# Side-chain replacements in a minibinder against NimA

The target was the nitroimidazole reductase NimA from Veillonellaceae.

Target sequence: MATPFANRRFITDEKIIREVLEACKIIHIGIQDGDGVYVVPTNYGYTYEDGKLTFFTHGARSGRKWDLIQKNPHVGFEIDTGFQLVDGGEVPCNFSNAYGSIIGSGRMSVVEDNEEKCRIMTNLMKVQADRDFSFTPAMVESLGVAKIEVEEFKCKSGYLYKQKQ

Starting binder sequence: MIELYFDLEEFEDEYGNDRTIIYFYKYENDKKDEKNKKLLFKFDYYIDKNGDDFKFIYFFDFKK

Predicted structure:
Amino acid sequence: MATPFANRRFITDEKIIREVLEACKIIHIGIQDGDGVYVVPTNYGYTYEDGKLTFFTHGARSGRKWDLIQKNPHVGFEIDTGFQLVDGGEVPCNFSNAYGSIIGSGRMSVVEDNEEKCRIMTNLMKVQADRDFSFTPAMVESLGVAKIEVEEFKCKSGYLYKQKQ
Amino acid sequence: MIELYFDLEEFEDEYGNDRTIIYFYKYENDKKDEKNKKLLFKFDYYIDKNGDDFKFIYFFDFKK
């Protein structure tokens, strides 16, 4: 018999995928570093239109991750909601974990245009804080901004959808 | 859209990290003075001696 939690599936429903994208706050990015992997957690923004997923990130204008993506721009990534126990009451097989996650890979590149940085930072703050901010080029000039154009991803969700219902 | 104002600091901190901090604020009550200045959030980026970059958004007074 499989695990008691039988609703762990790859999700193709765009509504559920968007709910996971909106619920997470941190993306973990895996970047090749020689024969090893460097992992960077960061806040993100995203767009998901016409089946195309793009993540946006921010940080200092220089540093280790920028050097590494210049050498190899292909990255892996993961986002997740964490786990919450779904209490089954007096029925042990009803206990489970609520979660949502997206894993995938893509190409990471630096954004140089300040007008594009402004649009990205507005998007990022909407995802992170659910607020609409307007940025000027002067505000973003000192930021390092990047995007990940996703090439492949898979979404999994347990009881996260049911709990939101 | 919230109209933002900002201040920028770039410096080496007491531990030798290169820091960039950008403060974002608004003015309340249609008055542009220190008493009405409300800090909303800041970006605090630093690069340690190994080149590892850390980034934080700090939210003030608008999270519920």

All structures and binding effects here were predicted rather than measured, and may be mistaken.

## Design 1: Ile57→Met and Phe62→Tyr

The predicted interaction of the Ile57→Met, Phe62→Tyr variant kept about the strength of the running best, the starting binder. Met57 retained isoleucine's contacts with target Asn43 and His58 and also reached Met125. Tyr62 stayed against target Arg131 but lost the backbone hydrogen bond to it, along with contacts to Ala129 and Phe133. Gains and losses may have cancelled, and neither replacement was kept.

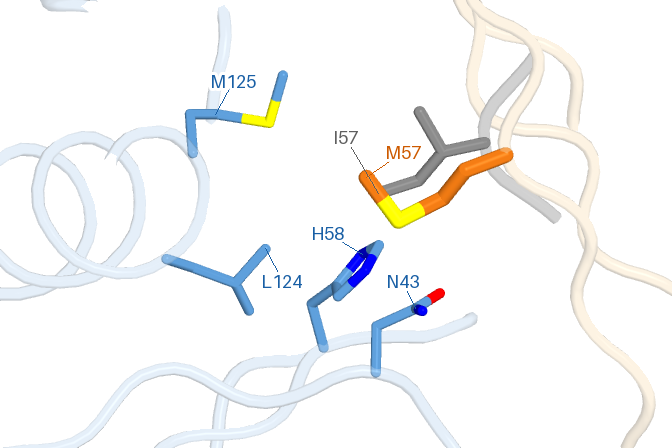
Ile57→Met beside target Asn43, His58, Leu124 and Met125, with the old side chain gray, the new one orange and target residues blue. In every panel, a dashed line is a polar contact in that particular model; the text follows the consensus of the predictions, so the two can differ.

## Design 2: Asp52→Asn and Lys64→Arg

Asp52→Asn with Lys64→Arg was computed to be a probable wash. Asp52 had formed a salt bridge with target Arg64 and a hydrogen bond with Tyr38, whereas neutral Asn52 only hydrogen-bonded to that arginine. Binder position 64 had no steady target contact before or after. The charge at position 52 therefore seemed dispensable, and the running best stood.

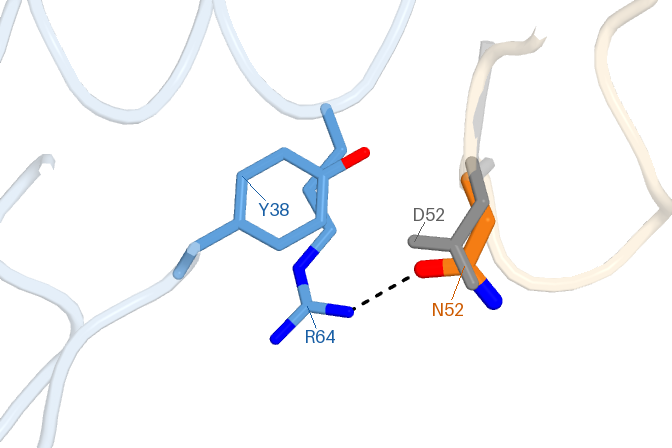
Asp52→Asn near target Tyr38 and Arg64.

## Design 3: Lys55→Gln

The Lys55→Gln variant was predicted to engage the target far more strongly than the running best did. Lys55 had lain against target Thr42, His58 and Gly59, with its positive charge close to that of target Lys65. Gln55 kept the Thr42 and Gly59 contacts and hydrogen-bonded to Lys65 and the backbone of target Pro41.

A neutral amide can both donate and accept hydrogen bonds, so the gain probably came from turning a repulsion into a polar match. Contacts also appeared elsewhere, including binder Leu4 with target Phe135. This design became the running best.

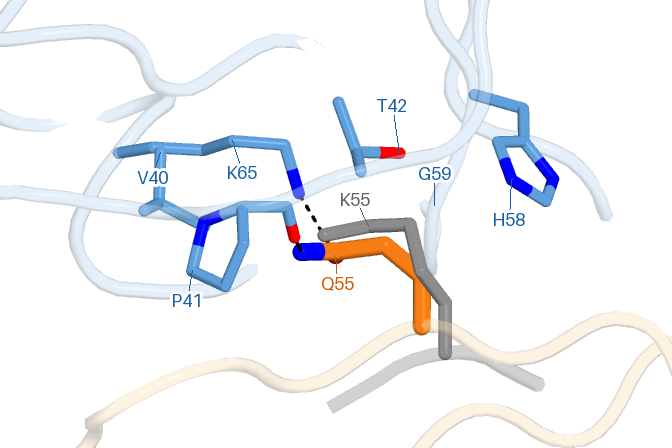
Lys55→Gln among target Val40, Pro41, Thr42, His58, Gly59 and Lys65.

## Design 4: Ile2→Leu and Phe41→Val

With Ile2→Leu and Phe41→Val, the binder's predicted affinity fell. Leu2 still touched target Phe133 but lacked the backbone hydrogen bond to Asp132. The smaller Val41 kept target Met125 and Phe133 but no longer reached Phe135. Either looser backbone pairing or thinner hydrophobic packing could have been responsible, and both replacements were dropped.

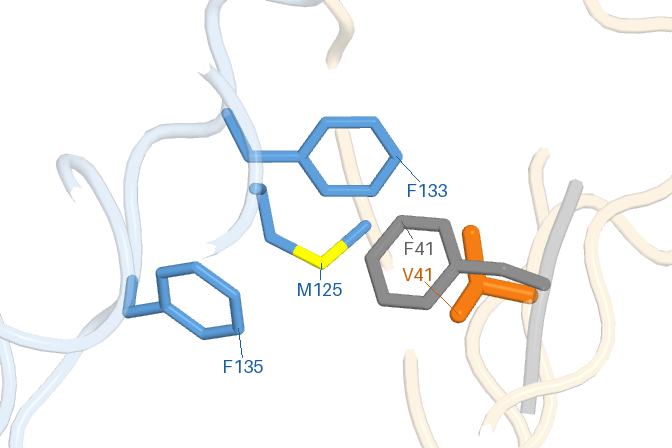
Phe41→Val beside target Met125, Phe133 and Phe135.

## Design 5: Ile47→Tyr and Ile57→Phe

The modelled interaction of the Ile47→Tyr, Ile57→Phe variant lost a great deal of strength against the running best. Ile47 had covered target Ala60, Ser62 and Gly63, while Tyr47 met only Gly63. Position 57 left target Asn43, His58 and Met125 for Ile26, and binder Met1 lost its contacts too. The bulkier rings may have shifted the binder, though their effects could not be separated. Neither was retained.

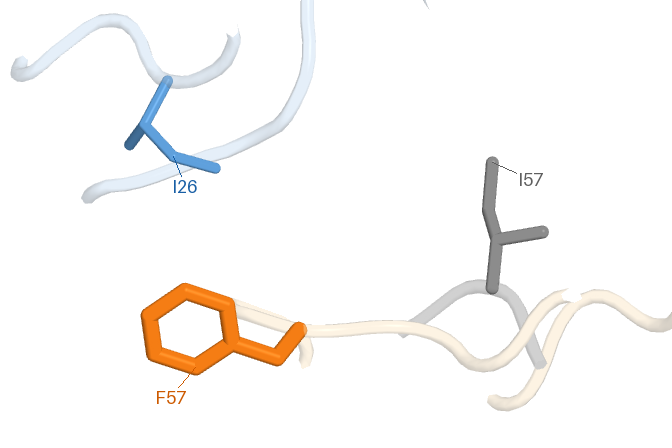
Ile57→Phe near target Ile26, with the old binder laid onto the new pose.

## Design 6: Leu4→Met

Leu4→Met came out of the prediction as a probable wash. Methionine touched target Phe133, Phe135 and Met139 just as leucine had, suggesting that this hydrophobic patch accepted either similarly sized side chain. The running best was unchanged.

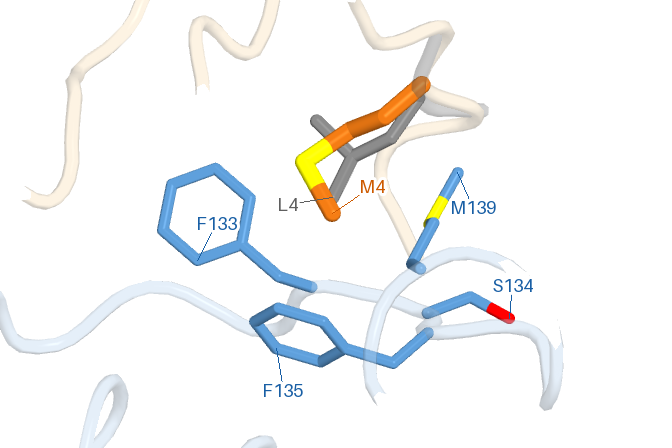
Leu4→Met beside target Phe133, Ser134, Phe135 and Met139.

## Design 7: Leu4→Met and Lys63→Phe

The Leu4→Met, Lys63→Phe variant engaged the target more strongly in the prediction than the running best did. Met4 again preserved leucine's contacts. Lys63 had had no steady partner, but Phe63 settled against target Ala129, Arg131 and Phe133. Binder Phe62 lost its packing against Arg131, while binder Ile2 gained contact with that residue and a backbone hydrogen bond to target Ser134.

Since Leu4→Met alone had made little difference, the added aromatic packing was the likelier source of the gain. Both replacements joined Gln55 in the running best.

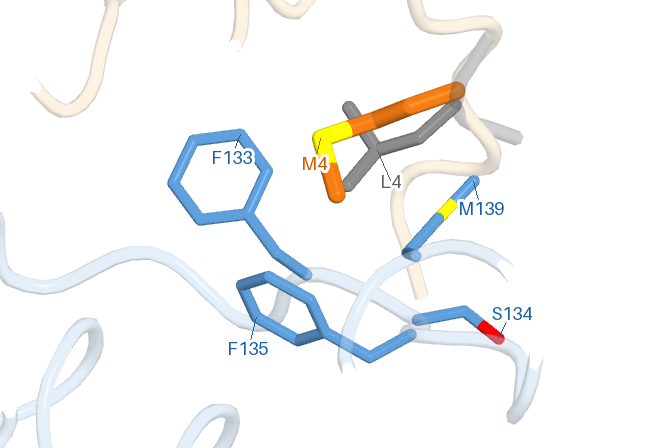
Leu4→Met in this design, with target Phe133, Ser134, Phe135 and Met139.

## Design 8: Asp53→Arg

With Asp53→Arg, computed affinity fell sharply. Asp53 had made a salt bridge with target Lys65 and hydrogen bonds to Tyr38 and the backbone of Arg64 and Lys65. Arg53 kept a backbone hydrogen bond to Tyr38 and found the backbone of target Ser62, but lost the other polar links. Binder Gly51 also lost its bond to target Arg64. A short carboxylate apparently suited this site, where arginine brought length and a like charge. Asp53 stayed.

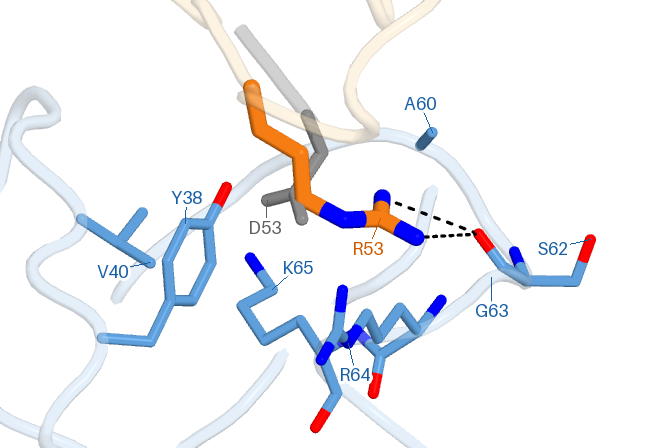
Asp53→Arg among target Tyr38, Ser62, Gly63, Arg64 and Lys65.

## Design 9: Ile57→Lys

The predicted interaction of the Ile57→Lys variant was far weaker than that of the running best. Isoleucine had rested against target Asn43, His58 and Met125, whereas lysine only grazed Asn43. The binder's N-terminus also lost contacts. A charged side chain was probably a poor substitute for nonpolar packing here, and it was discarded.

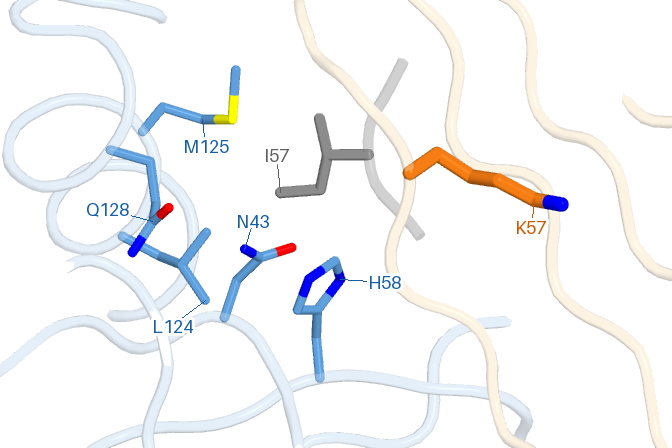
Ile57→Lys near target Asn43, His58, Leu124, Met125 and Gln128.

## Design 10: Asp53→Tyr and Gln55→Lys

Asp53→Tyr with Gln55→Lys was modelled as a probable impairment, and a large one. Tyr53 had no steady contact in place of aspartate's network around target Tyr38, Arg64 and Lys65. Lys55 gave up the hydrogen bonds to target Pro41 and Lys65 and merely brushed Asn43. Binder Ile2 lost its backbone pairing as well. Designs 3 and 8 suggested that both replacements could have contributed, and neither was kept.

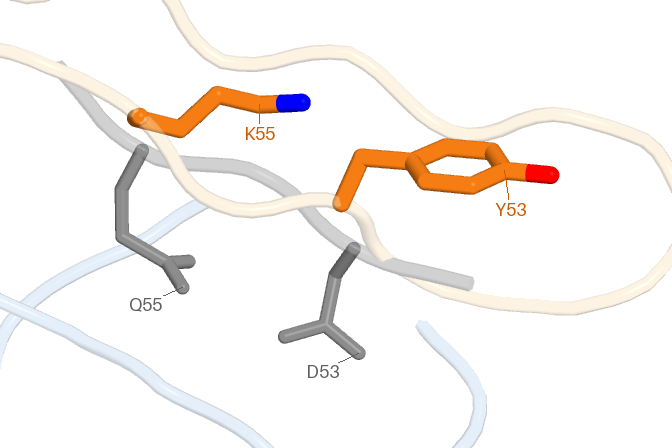
Asp53→Tyr and Gln55→Lys, with the old binder laid onto the new pose and no target residue close enough to draw.

## Design 11: Phe59→Ile

The Phe59→Ile variant was predicted to engage the target less strongly than the running best did. Phe59 had spanned Met125, Gln128 and Ala129 on a target helix, but Ile59 reached only Ala129, which binder Phe63 no longer touched. Hydrophobicity alone seemed insufficient without the ring's reach, so Phe59 remained.

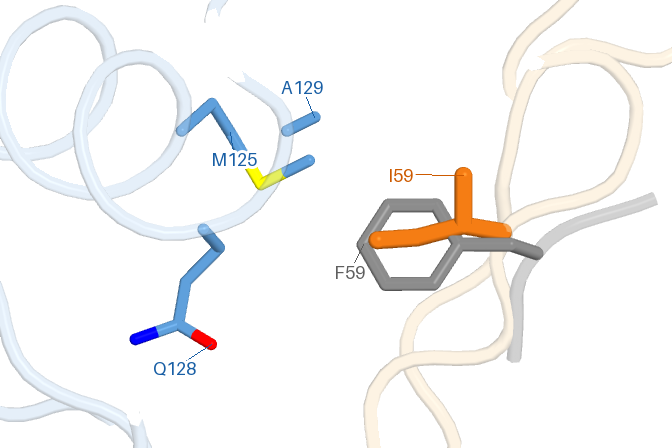
Phe59→Ile beside target Met125, Gln128 and Ala129.

## Design 12: Phe6→Val and Leu40→Glu

With Phe6→Val and Leu40→Glu, expected affinity dropped steeply. Val6 kept target Met139 but lost Ala138. Leu40 had scarcely reached target Phe133, while Glu40 formed a salt bridge with Arg131. Binder Ile2 meanwhile lost its Arg131 contact and its backbone bond to target Asp132. The new salt bridge evidently did not offset the losses, which could have arisen from either replacement. Both were dropped.

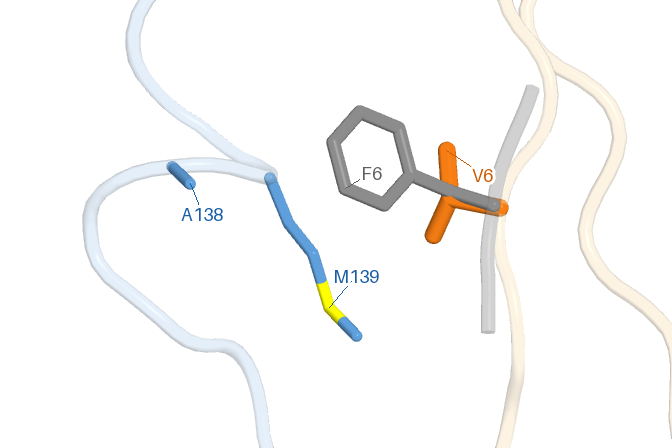
Phe6→Val next to target Ala138 and Met139.

## Design 13: Phe59→Ile and Phe63→Tyr

The computed interaction of the Phe59→Ile, Phe63→Tyr variant lost strength against the running best. Ile59 touched target Gln128 and Ala129 but again missed Met125. Tyr63 kept target Arg131 and lost Ala129 and Phe133. Because Phe59→Ile had been unfavorable alone, any cost of the added hydroxyl remained uncertain. Both phenylalanines stayed.

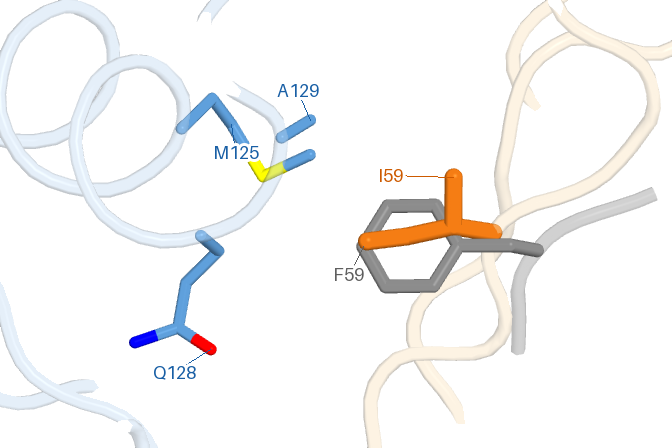
Phe59→Ile in this design, with target Met125, Gln128 and Ala129.

## Design 14: Met4→Tyr

Met4→Tyr was predicted to be a severe impairment. Methionine had contacted target Phe133, Phe135 and Met139, but tyrosine retained only Phe133, and binder Met1 and Ile2 also lost contacts. The rigid, polar-tipped ring probably fitted poorly where leucine and methionine had both been accommodated. It was not carried forward.

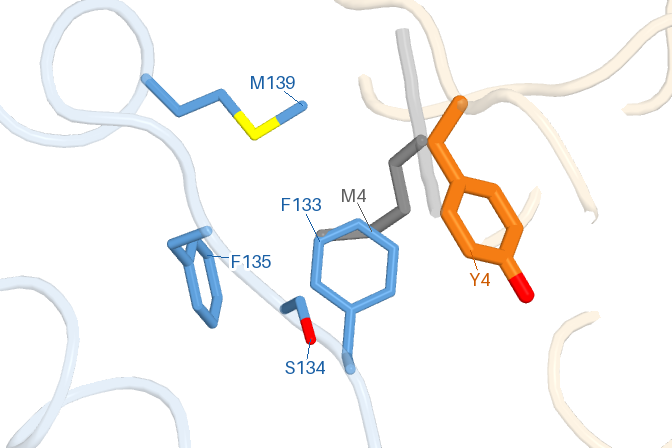
Met4→Tyr beside target Phe133, Ser134, Phe135 and Met139.

## Design 15: Gly51→Leu

As modelled, the Gly51→Leu variant engaged the target far less strongly than the running best did. Gly51 had made a backbone-to-backbone hydrogen bond with target Arg64, whereas Leu51 only skimmed Tyr38 and Arg64. Binder Asp52 gained hydrogen bonds to target Tyr38 and Lys65, but the binder's N-terminus lost contacts. Glycine may have allowed a backbone shape or close approach that leucine could not, and it was retained.

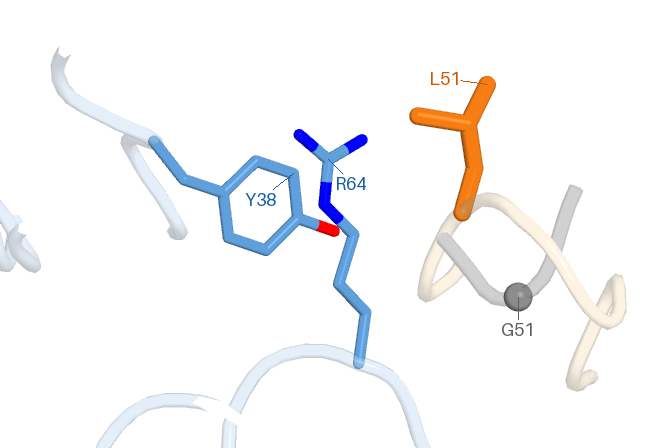
Gly51→Leu near target Tyr38 and Arg64.

## Design 16: Asp52→Ser and Phe59→Met

With Asp52→Ser and Phe59→Met, predicted affinity fell a long way. Ser52 lost the salt bridge to target Arg64 and made only glancing contact with it and Tyr38. Met59 kept target Met125 and Ala129 but lost Gln128, and binder Met1 and Ile2 shed contacts. Design 2 had tolerated losing the same salt bridge, so the local changes did not clearly explain so large a drop. Neither replacement was kept.

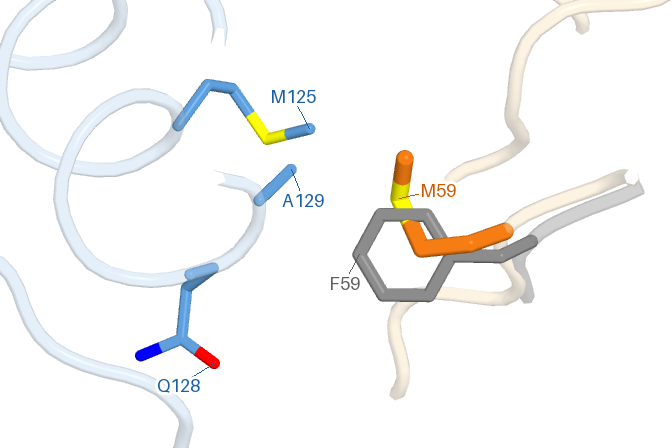
Phe59→Met beside target Met125, Gln128 and Ala129.

## The final design

Design 7 was the best overall. It carried Leu4→Met, Lys55→Gln and Lys63→Phe, and was predicted to bind far better than the starting binder, with a confidently modelled interface.

Final binder sequence: MIEMYFDLEEFEDEYGNDRTIIYFYKYENDKKDEKNKKLLFKFDYYIDKNGDDFQFIYFFDFFK

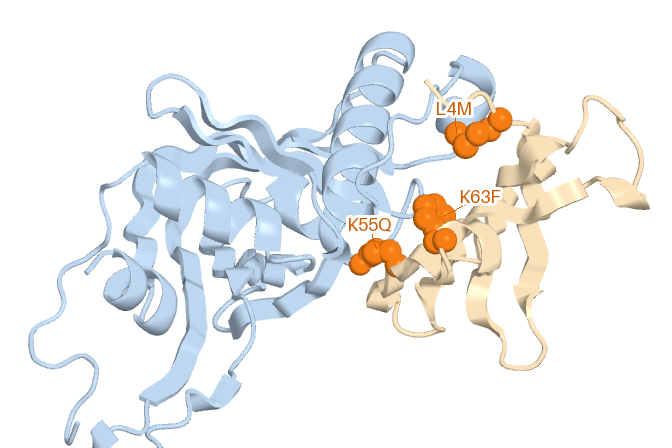
The final complex, with the target pale blue, the binder pale orange and the side chains that differ from the start as orange spheres.

## What this target wants from a binder

Around target Tyr38, Pro41, Arg64 and Lys65, the predictions favored a close polar fit: glycine at binder position 51, a short acidic side chain at 53 and a neutral amide at 55.

Across target Met125, Ala129, Phe133, Phe135 and Met139, they favored hydrophobic side chains of suitable shape: leucine or methionine at binder position 4, isoleucine or perhaps methionine at 57, and phenylalanine at 59 and 63. Binder Phe6, Phe41 and Ile47 added packing, and Ile2 paired with the backbone of target Asp132 and Ser134, though these were changed only in combinations. Binder Phe24, Phe43 and Tyr45 also lined the interface but were never varied.

The predictions disfavored positive charge at binder positions 53, 55 and 57, bulky replacements such as tyrosine at 4 or leucine at 51, and exchanging the ring at 59 for a smaller side chain.